Substitutions in a minibinder against 3-hydroxyacyl-ACP dehydratase

The target is 3-hydroxyacyl-ACP dehydratase from Cytophagales.

Target sequence: MLRNDLYTLDTIEDNEGIITAKILLNENHSIFDGHFPEQPVLPGVCTLEILKELIQDSMNRSFVLEEANNIKFLSLVDPRKSPGMTFEFKYEEVEGKLKVSASAKVDDDIVSFKIKGVFA

Starting binder: MTEEEVEEVYEKLKKFLKKLEKLTDFKVTYISEPKEKKDENGNIYYKVEFSLTNSKGLTLYFDFYFSDKYYLIVLKGSDGYVFFFIPKYQ

The two are predicted to dock like this:
Amino acid sequence: MLRNDLYTLDTIEDNEGIITAKILLNENHSIFDGHFPEQPVLPGVCTLEILKELIQDSMNRSFVLEEANNIKFLSLVDPRKSPGMTFEFKYEEVEGKLKVSASAKVDDDIVSFKIKGVFA
Amino acid sequence: MTEEEVEEVYEKLKKFLKKLEKLTDFKVTYISEPKEKKDENGNIYYKVEFSLTNSKGLTLYFDFYFSDKYYLIVLKGSDGYVFFFIPKYQ
Repeated sequence: MLRNDLYTLDTIEDNEGIITAKILLNENHSIFDGHFPEQPVLPGVCTLEILKELIQDSMNRSFVLEEANNIKFLSLVDPRKSPGMTFEFKYEEVEGKLKVSASAKVDDDIVSFKIKGVFA
Repeated sequence: MTEEEVEEVYEKLKKFLKKLEKLTDFKVTYISEPKEKKDENGNIYYKVEFSLTNSKGLTLYFDFYFSDKYYLIVLKGSDGYVFFFIPKYQ
């Protein structure tokens, strides 16, 4: 559980099936001590875990990423320079699984992450 | 980089991966020793290959490149290749 440890949730809204969640990274989290000593960088796997937790909050169900057809880490996220992130995602439930299309931005501007995948 | 410096970076990578295992659903399923490489200009760098697998069996494959000038992690996989370049300060 990264919620209230690596990040806090500021707002989450559903606007016509597109969920938008704004979070604040904990720039002092110990995961950044080794990733990387000269410059903190949010690990891409942590971004995936944050997305999973946001989906679980939105659906009030537990999920795990089962398939990832298109994962892109498009820019570096430095939590000490820009700790605010905005996640946007939408999903379609098919046979008990969620087909998810999601992205994340730093400072509501720079796209840092995109994924198309299946959560189950 | 000296052998001691390479070992220090490698040990830091392993420590980081152990923290990542505690924080996420992913576990380290493979990690190589550092291998020395040369780029086309003769600059020396090092490569570590590692993989992470979650509870559904999804495996993500990474190449970690490093030198005295930079760190670079590349996610290997399907059409969505992504790599980070993290310059080291001077």

All structures and binding outcomes here are computer predictions, not measurements.

1. The first reference is the starting binder. In its first helix, K12 grazes target P37, while K19 touches target I31 and hydrogen-bonds to the S30 backbone. On strand 3, N54 hydrogen-bonds to the backbone of target L65. With K12R, K19G and N54F, would predicted binding suffer? Yes, and the reference stays. R12 reaches target G34 and P37, and F54 lies against K52, V64 and L65, but G19 loses contact. The added surface probably cannot repay the lost hydrogen bonds.

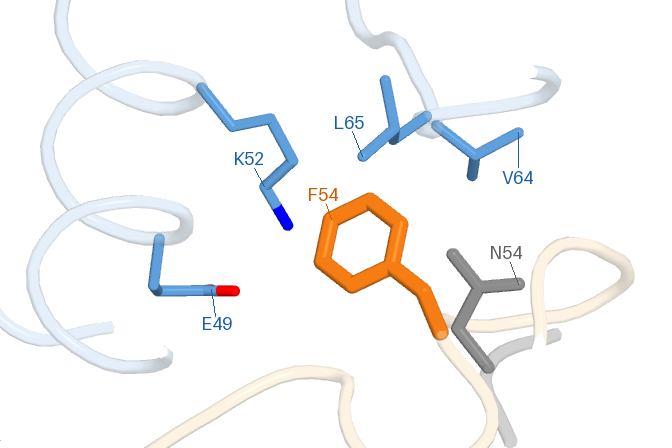
N54F beside target E49, K52, V64 and L65, with the old side chain gray, the new one orange and target residues blue. The close-ups each come from a single predicted structure, whose polar contacts are dashed; a bond that most other predictions lack is treated as absent in the text.

2. Binder L23, in helix 1, meets target L2, H29 and I31; loop residue D25 skims E49, K52 and V64; and L58, on strand 4, rests on L65. Do L23F, D25N and L58G leave predicted affinity intact? No, it drops sharply, and the mutant is discarded. F23 and N25 keep their partners, but G58 lets go of target L65. Glycine removes hydrophobic cover and can loosen a strand, making it the likeliest cause, though it is not tested alone.

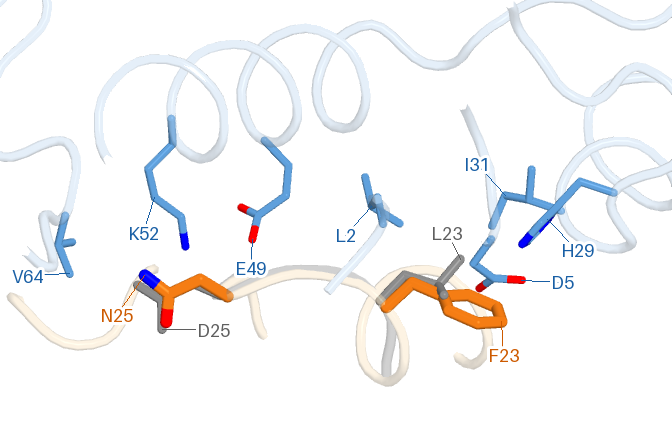
L23F and D25N with target L2, H29, I31, E49 and K52.

3. Binder F16, in helix 1, contacts target I31, H35 and P43. Loop residue F26 covers target V45, and F64, on strand 4, meets F36. Do F16I, F26A and F64L make the modelled association less stable? Yes, so the reference stands. I16 touches only target G34 and H35, while A26 and L64 no longer reach the target. Shrinking these aromatic residues together probably leaves hydrophobic patches poorly covered.

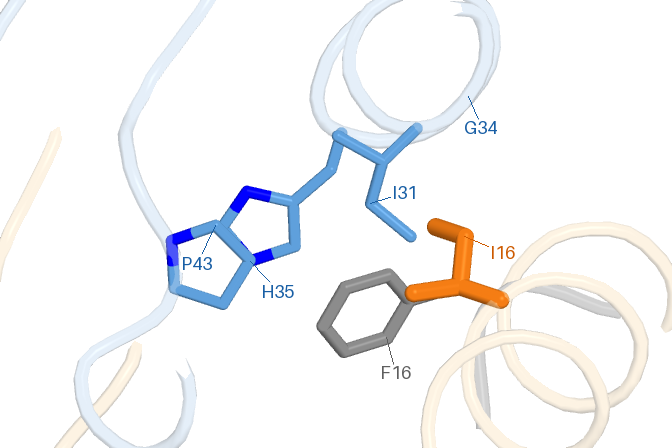
F16I near target I31, G34, H35 and P43.

4. Binder F26 and L58 lie on target V45 and L65 respectively, and L60, on strand 4, brushes L48 and I71. Do F26W, L58W and L60N weaken or strengthen predicted binding? They weaken it greatly and are dropped. The mutant cannot be placed reliably on the target, so its contacts are unknown. The tryptophans may crowd the interface, or asparagine may be too polar for its nonpolar surroundings.

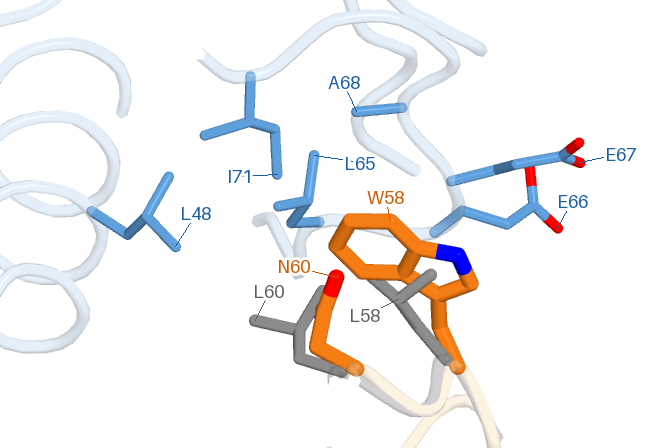
L58W and L60N with target L48, L65, A68 and I71.

5. Binder V82, on strand 6, sits against target K72 and F73. If V82L were made, would predicted binding suffer? No, it would hold steady, and the reference is retained. L82 only grazes target F73, and binder F84 switches from target F73 to V41. Valine's particular fit here seems dispensable.

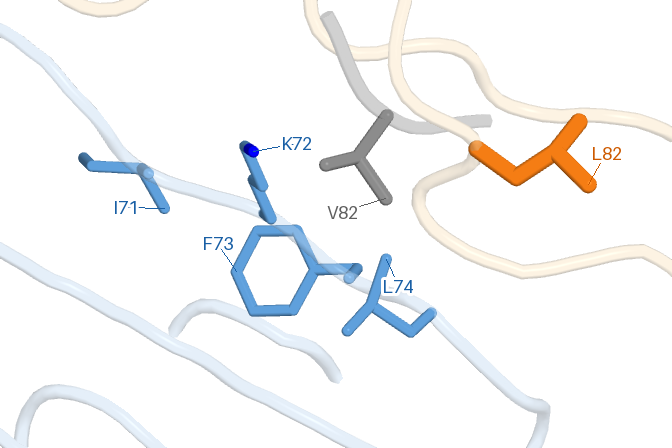
V82L beside target I71, K72, F73 and L74.

6. Binder K12 skims target P37, L58 meets L65, and F84, on strand 6, contacts F73. Do K12D, L58Y and F84M leave computed affinity intact? Yes, it is about the same, and none is adopted. D12 loses contact, Y58 stretches along target L65, E66, E67 and A68, and M84 meets V41 and L76. Position 58 apparently has room for tyrosine, although gains and losses could be cancelling.

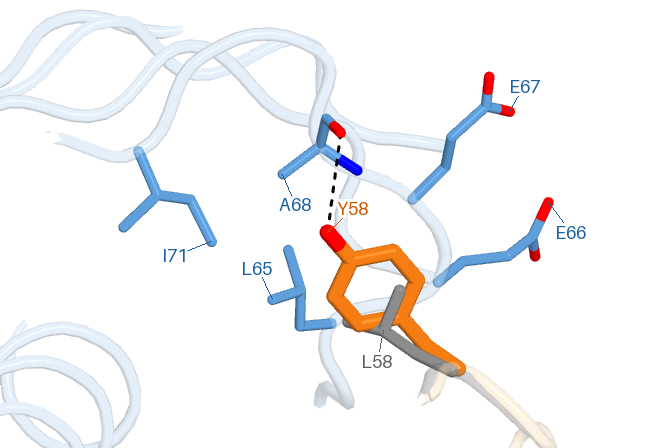
L58Y alongside target L65, E66, E67 and A68.

7. Binder N54 bonds to the target L65 backbone, and neighboring S55 brushes V64. Y71, on binder strand 5, touches target F36 and hydrogen-bonds to E38. Do N54L, S55D and Y71H make the predicted association less stable? Yes, much less, so the reference remains. L54 contacts target V64 and L65 but cannot hydrogen-bond through its side chain, D55 loses contact, and H71 only skims F36. The binder shifts, and its I73 also leaves target F36. Losing polar anchors on separate strands plausibly unseats it.

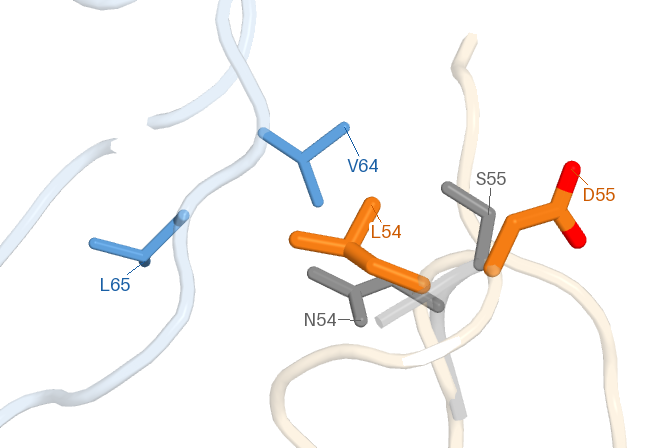
N54L and S55D near target V64 and L65.

8. Binder L23 nestles among target L2, H29 and I31. Does L23I weaken or strengthen modelled binding? Neither, and leucine stays. I23 keeps target L2 and I31 but misses H29, while the backbone of binder D25 gains a hydrogen bond to target E49. A similarly sized hydrophobic residue seems sufficient here.

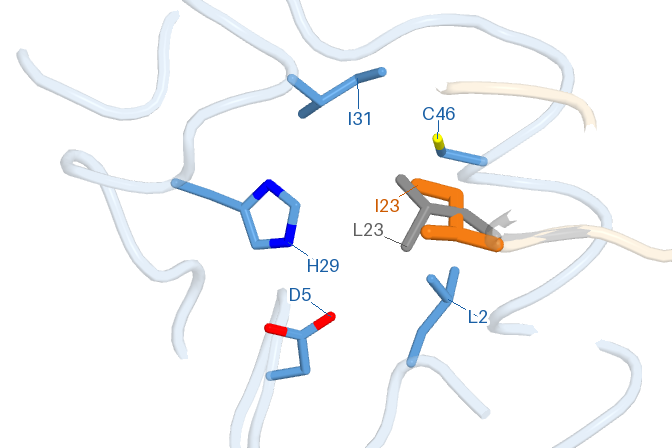
L23I with target L2, H29, I31 and C46.

9. Binder T24, in the loop after helix 1, lies against target V45 and E49. Would T24R make predicted binding suffer? Yes, severely, and it is rejected. Despite their opposite charges, R24 hardly reaches target E49. It leaves V45, as does binder F26, while binder F16 loses target H35 and gains F36. This single substitution suggests that the site needs a compact residue, and that a long, charged one disturbs its neighbors.

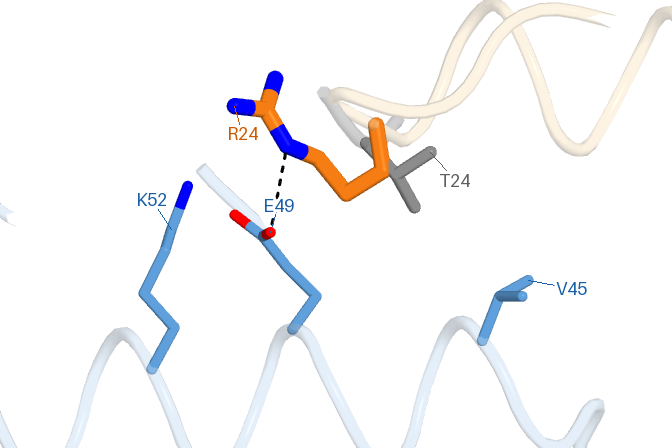
T24R beside target V45, E49 and K52.

10. Binder L13, in helix 1, makes no lasting contact with the target. Does L13F leave predicted affinity unchanged? No, affinity increases, and this mutant becomes the reference. F13 makes no lasting contact either, but binder F16 gains target G34 and binder L52 gains V45, while V82 loses target K72. The contacts offer no direct explanation; the ring may alter how the helix sits within the binder.

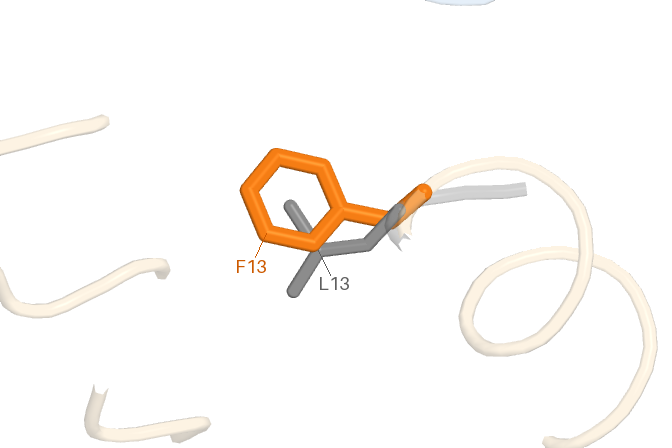
L13F, with no target residue close enough to be drawn.

11. In this reference, the backbone of binder D25 hydrogen-bonds to target E49, Y71 touches F36 and bonds to E38, and F84 grazes L76. Do D25N, Y71E and F84M make the computed association less stable? Yes, and the reference is kept. N25 preserves the backbone bond and M84 remains peripheral, but E71 retains only target F36. Since F84M was tolerated in mutant 6, suspicion falls on Y71E, which loses a hydrogen bond and brings negative charge near target E38. D25N may also contribute.

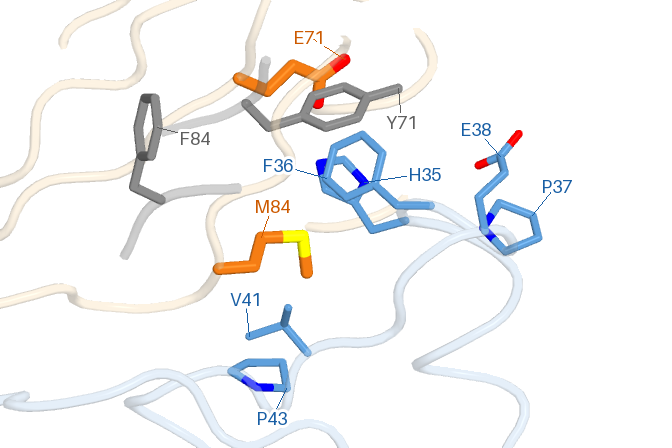
Y71E and F84M with target F36, E38, V41 and P43.

12. Binder L20, in helix 1, contacts target V45, N54 bonds to the L65 backbone, and F84 skims L76. Do L20V, N54Y and F84I weaken or strengthen predicted binding? They weaken it greatly and are set aside. V20 and I84 keep their partners, but Y54 trades the backbone bond for one to target E49, and binder L23 loses target H29 and I31. As in mutants 1 and 7, binder D25 ends up near the like-charged target E49, though it also pairs with K52. This recurring pattern suggests that N54 helps position the binder.

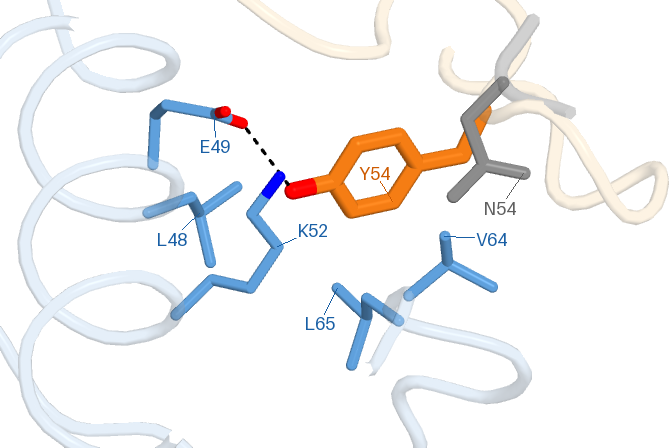
N54Y among target L48, E49, K52, V64 and L65.

13. Binder G80, on strand 6, lightly touches target F73 and L74. With G80F, would modelled binding suffer? No, it would stay about level, and the reference is unchanged. F80 lies against target N70 and I71, and binder V82 regains target K72. The ring evidently fits, but the contacts do not explain why it brings no benefit.

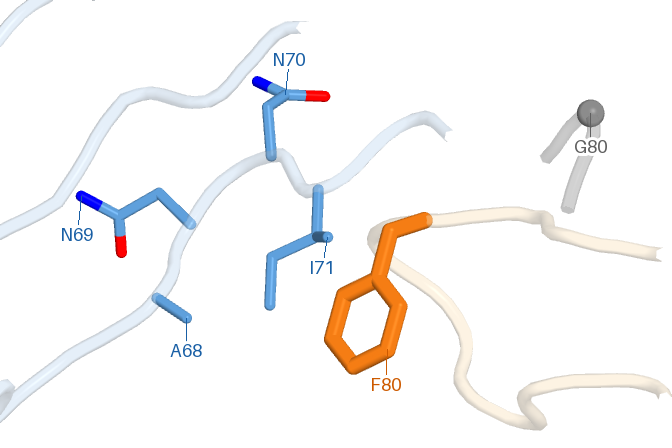
G80F near target A68, N69, N70 and I71, with the old binder laid onto the new pose.

14. Binder F16 contacts target I31, G34, H35 and P43. F62, on strand 4, grazes target V45, and loop residue D79 skims I71 and K72. Do F16Y, F62W and D79G leave predicted affinity where it was? No, it rises, and all three enter the reference. Y16 keeps the same partners, W62 spans target V45 and F73, and G79 brushes N69 and I71. Tryptophan may fill a hydrophobic gap and glycine may ease the turn, but their contributions cannot be separated.

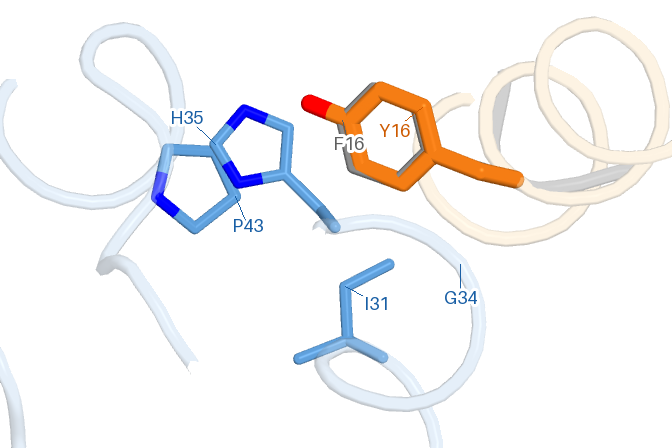
F16Y beside target I31, G34, H35 and P43.

15. Binder L20 touches target V45, L60 grazes L48 and I71, and W62 bridges V45 and F73. Do L20Y, L60W and W62F make the predicted association less stable? Yes, far less, and the reference holds. No trustworthy arrangement of the complex emerges. Larger rings at binder positions 20 and 60 may overcrowd the interface, and reverting position 62 may add to the loss.

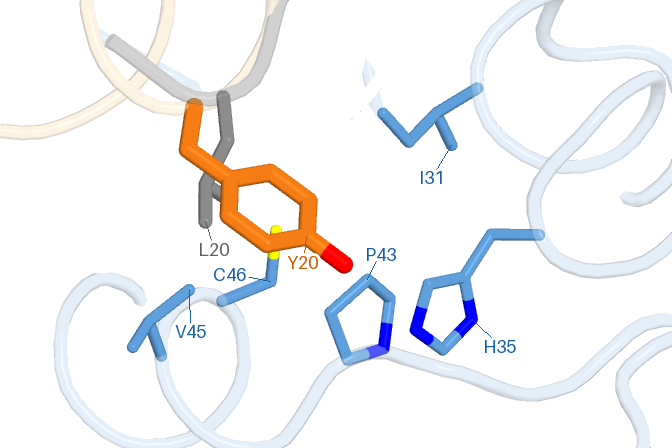
L20Y with target I31, H35, P43, V45 and C46.

16. Binder K19 now forms a salt bridge with target D33, besides meeting S30 and I31. G80 skims target I71, and F84 contacts V41 and L76. Do K19E, G80F and F84Q weaken or strengthen computed binding? Neither, and none is carried forward. E19 loses the salt bridge but hydrogen-bonds to target S30 and the I31 backbone. F80 makes no lasting contact, and Q84 meets target F73 and L76. Polar contact may matter more than charge at position 19, consistent with the decline when glycine is there.

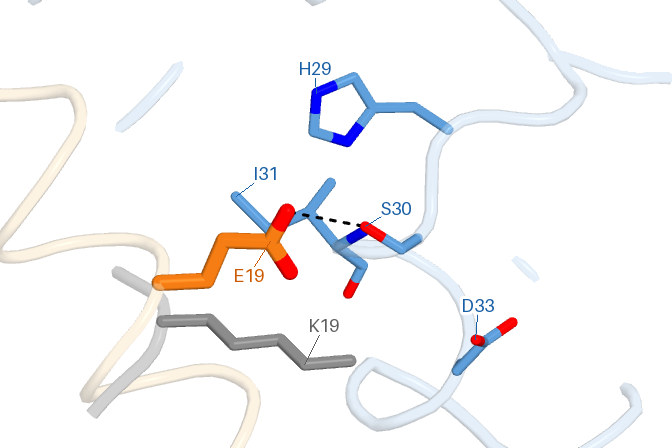
K19E near target H29, S30, I31 and D33.

17. Binder Y16 contacts target I31, G34, H35 and P43, while G80 grazes I71 and V82 rests on F73. With Y16L, G80F and V82G, would predicted binding suffer? No, it would improve, and this mutant becomes the reference. L16 gives up target P43, which binder L20 picks up along with I31. F80 lies across target A68, N70 and I71, G82 only skims F73, and binder W62 loses target V45. Since G80F alone was neutral in an earlier reference, the smaller residues at 16 and 82 may let the binder settle so that this ring becomes useful.

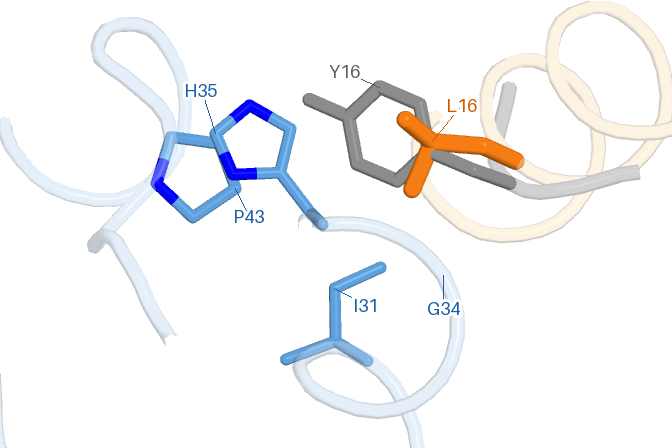
Y16L beside target I31, G34, H35 and P43.

Mutant 17 is the best design overall and is predicted to bind far better than the start, with a confidently modelled interface. It carries L13F, F16L, F62W, D79G, G80F and V82G.

Final binder: MTEEEVEEVYEKFKKLLKKLEKLTDFKVTYISEPKEKKDENGNIYYKVEFSLTNSKGLTLYWDFYFSDKYYLIVLKGSGFYGFFFIPKYQ

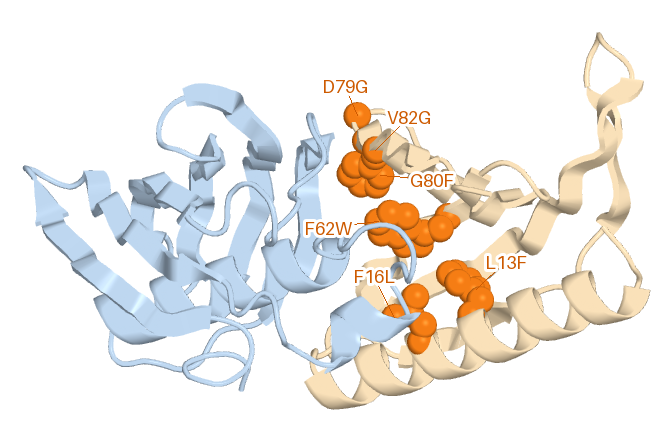
The final complex, with the target pale blue, the binder pale orange and side chains that differ from the start as orange spheres.

The predictions favor a closely fitted hydrophobic face against target I31, H35, P43 and V45, supplied by binder L16, L20, L23 and F26, with compact threonine at 24 and phenylalanine at 13 in support. They favor asparagine at 54 to bond with the target L65 backbone, leucine or tyrosine at 58 to cover L65, and tyrosine at 71 beside target F36 and E38. Along target A68 to F73, they favor G79, F80 and G82 together, in a binder carrying W62. There, the backbones of binder G79 and Y81 hydrogen-bond to the target strand, and L75 covers target I71 and F73. Position 19 appears to accept either charge, and 84 seems fairly tolerant.

The clearest thing the predictions disfavor is arginine at 24. With less certainty, because the substitutions come in groups, they also disfavor replacing N54 or Y71, stripping the side chain from 26 or 58, and changing the leucines at 20 and 60.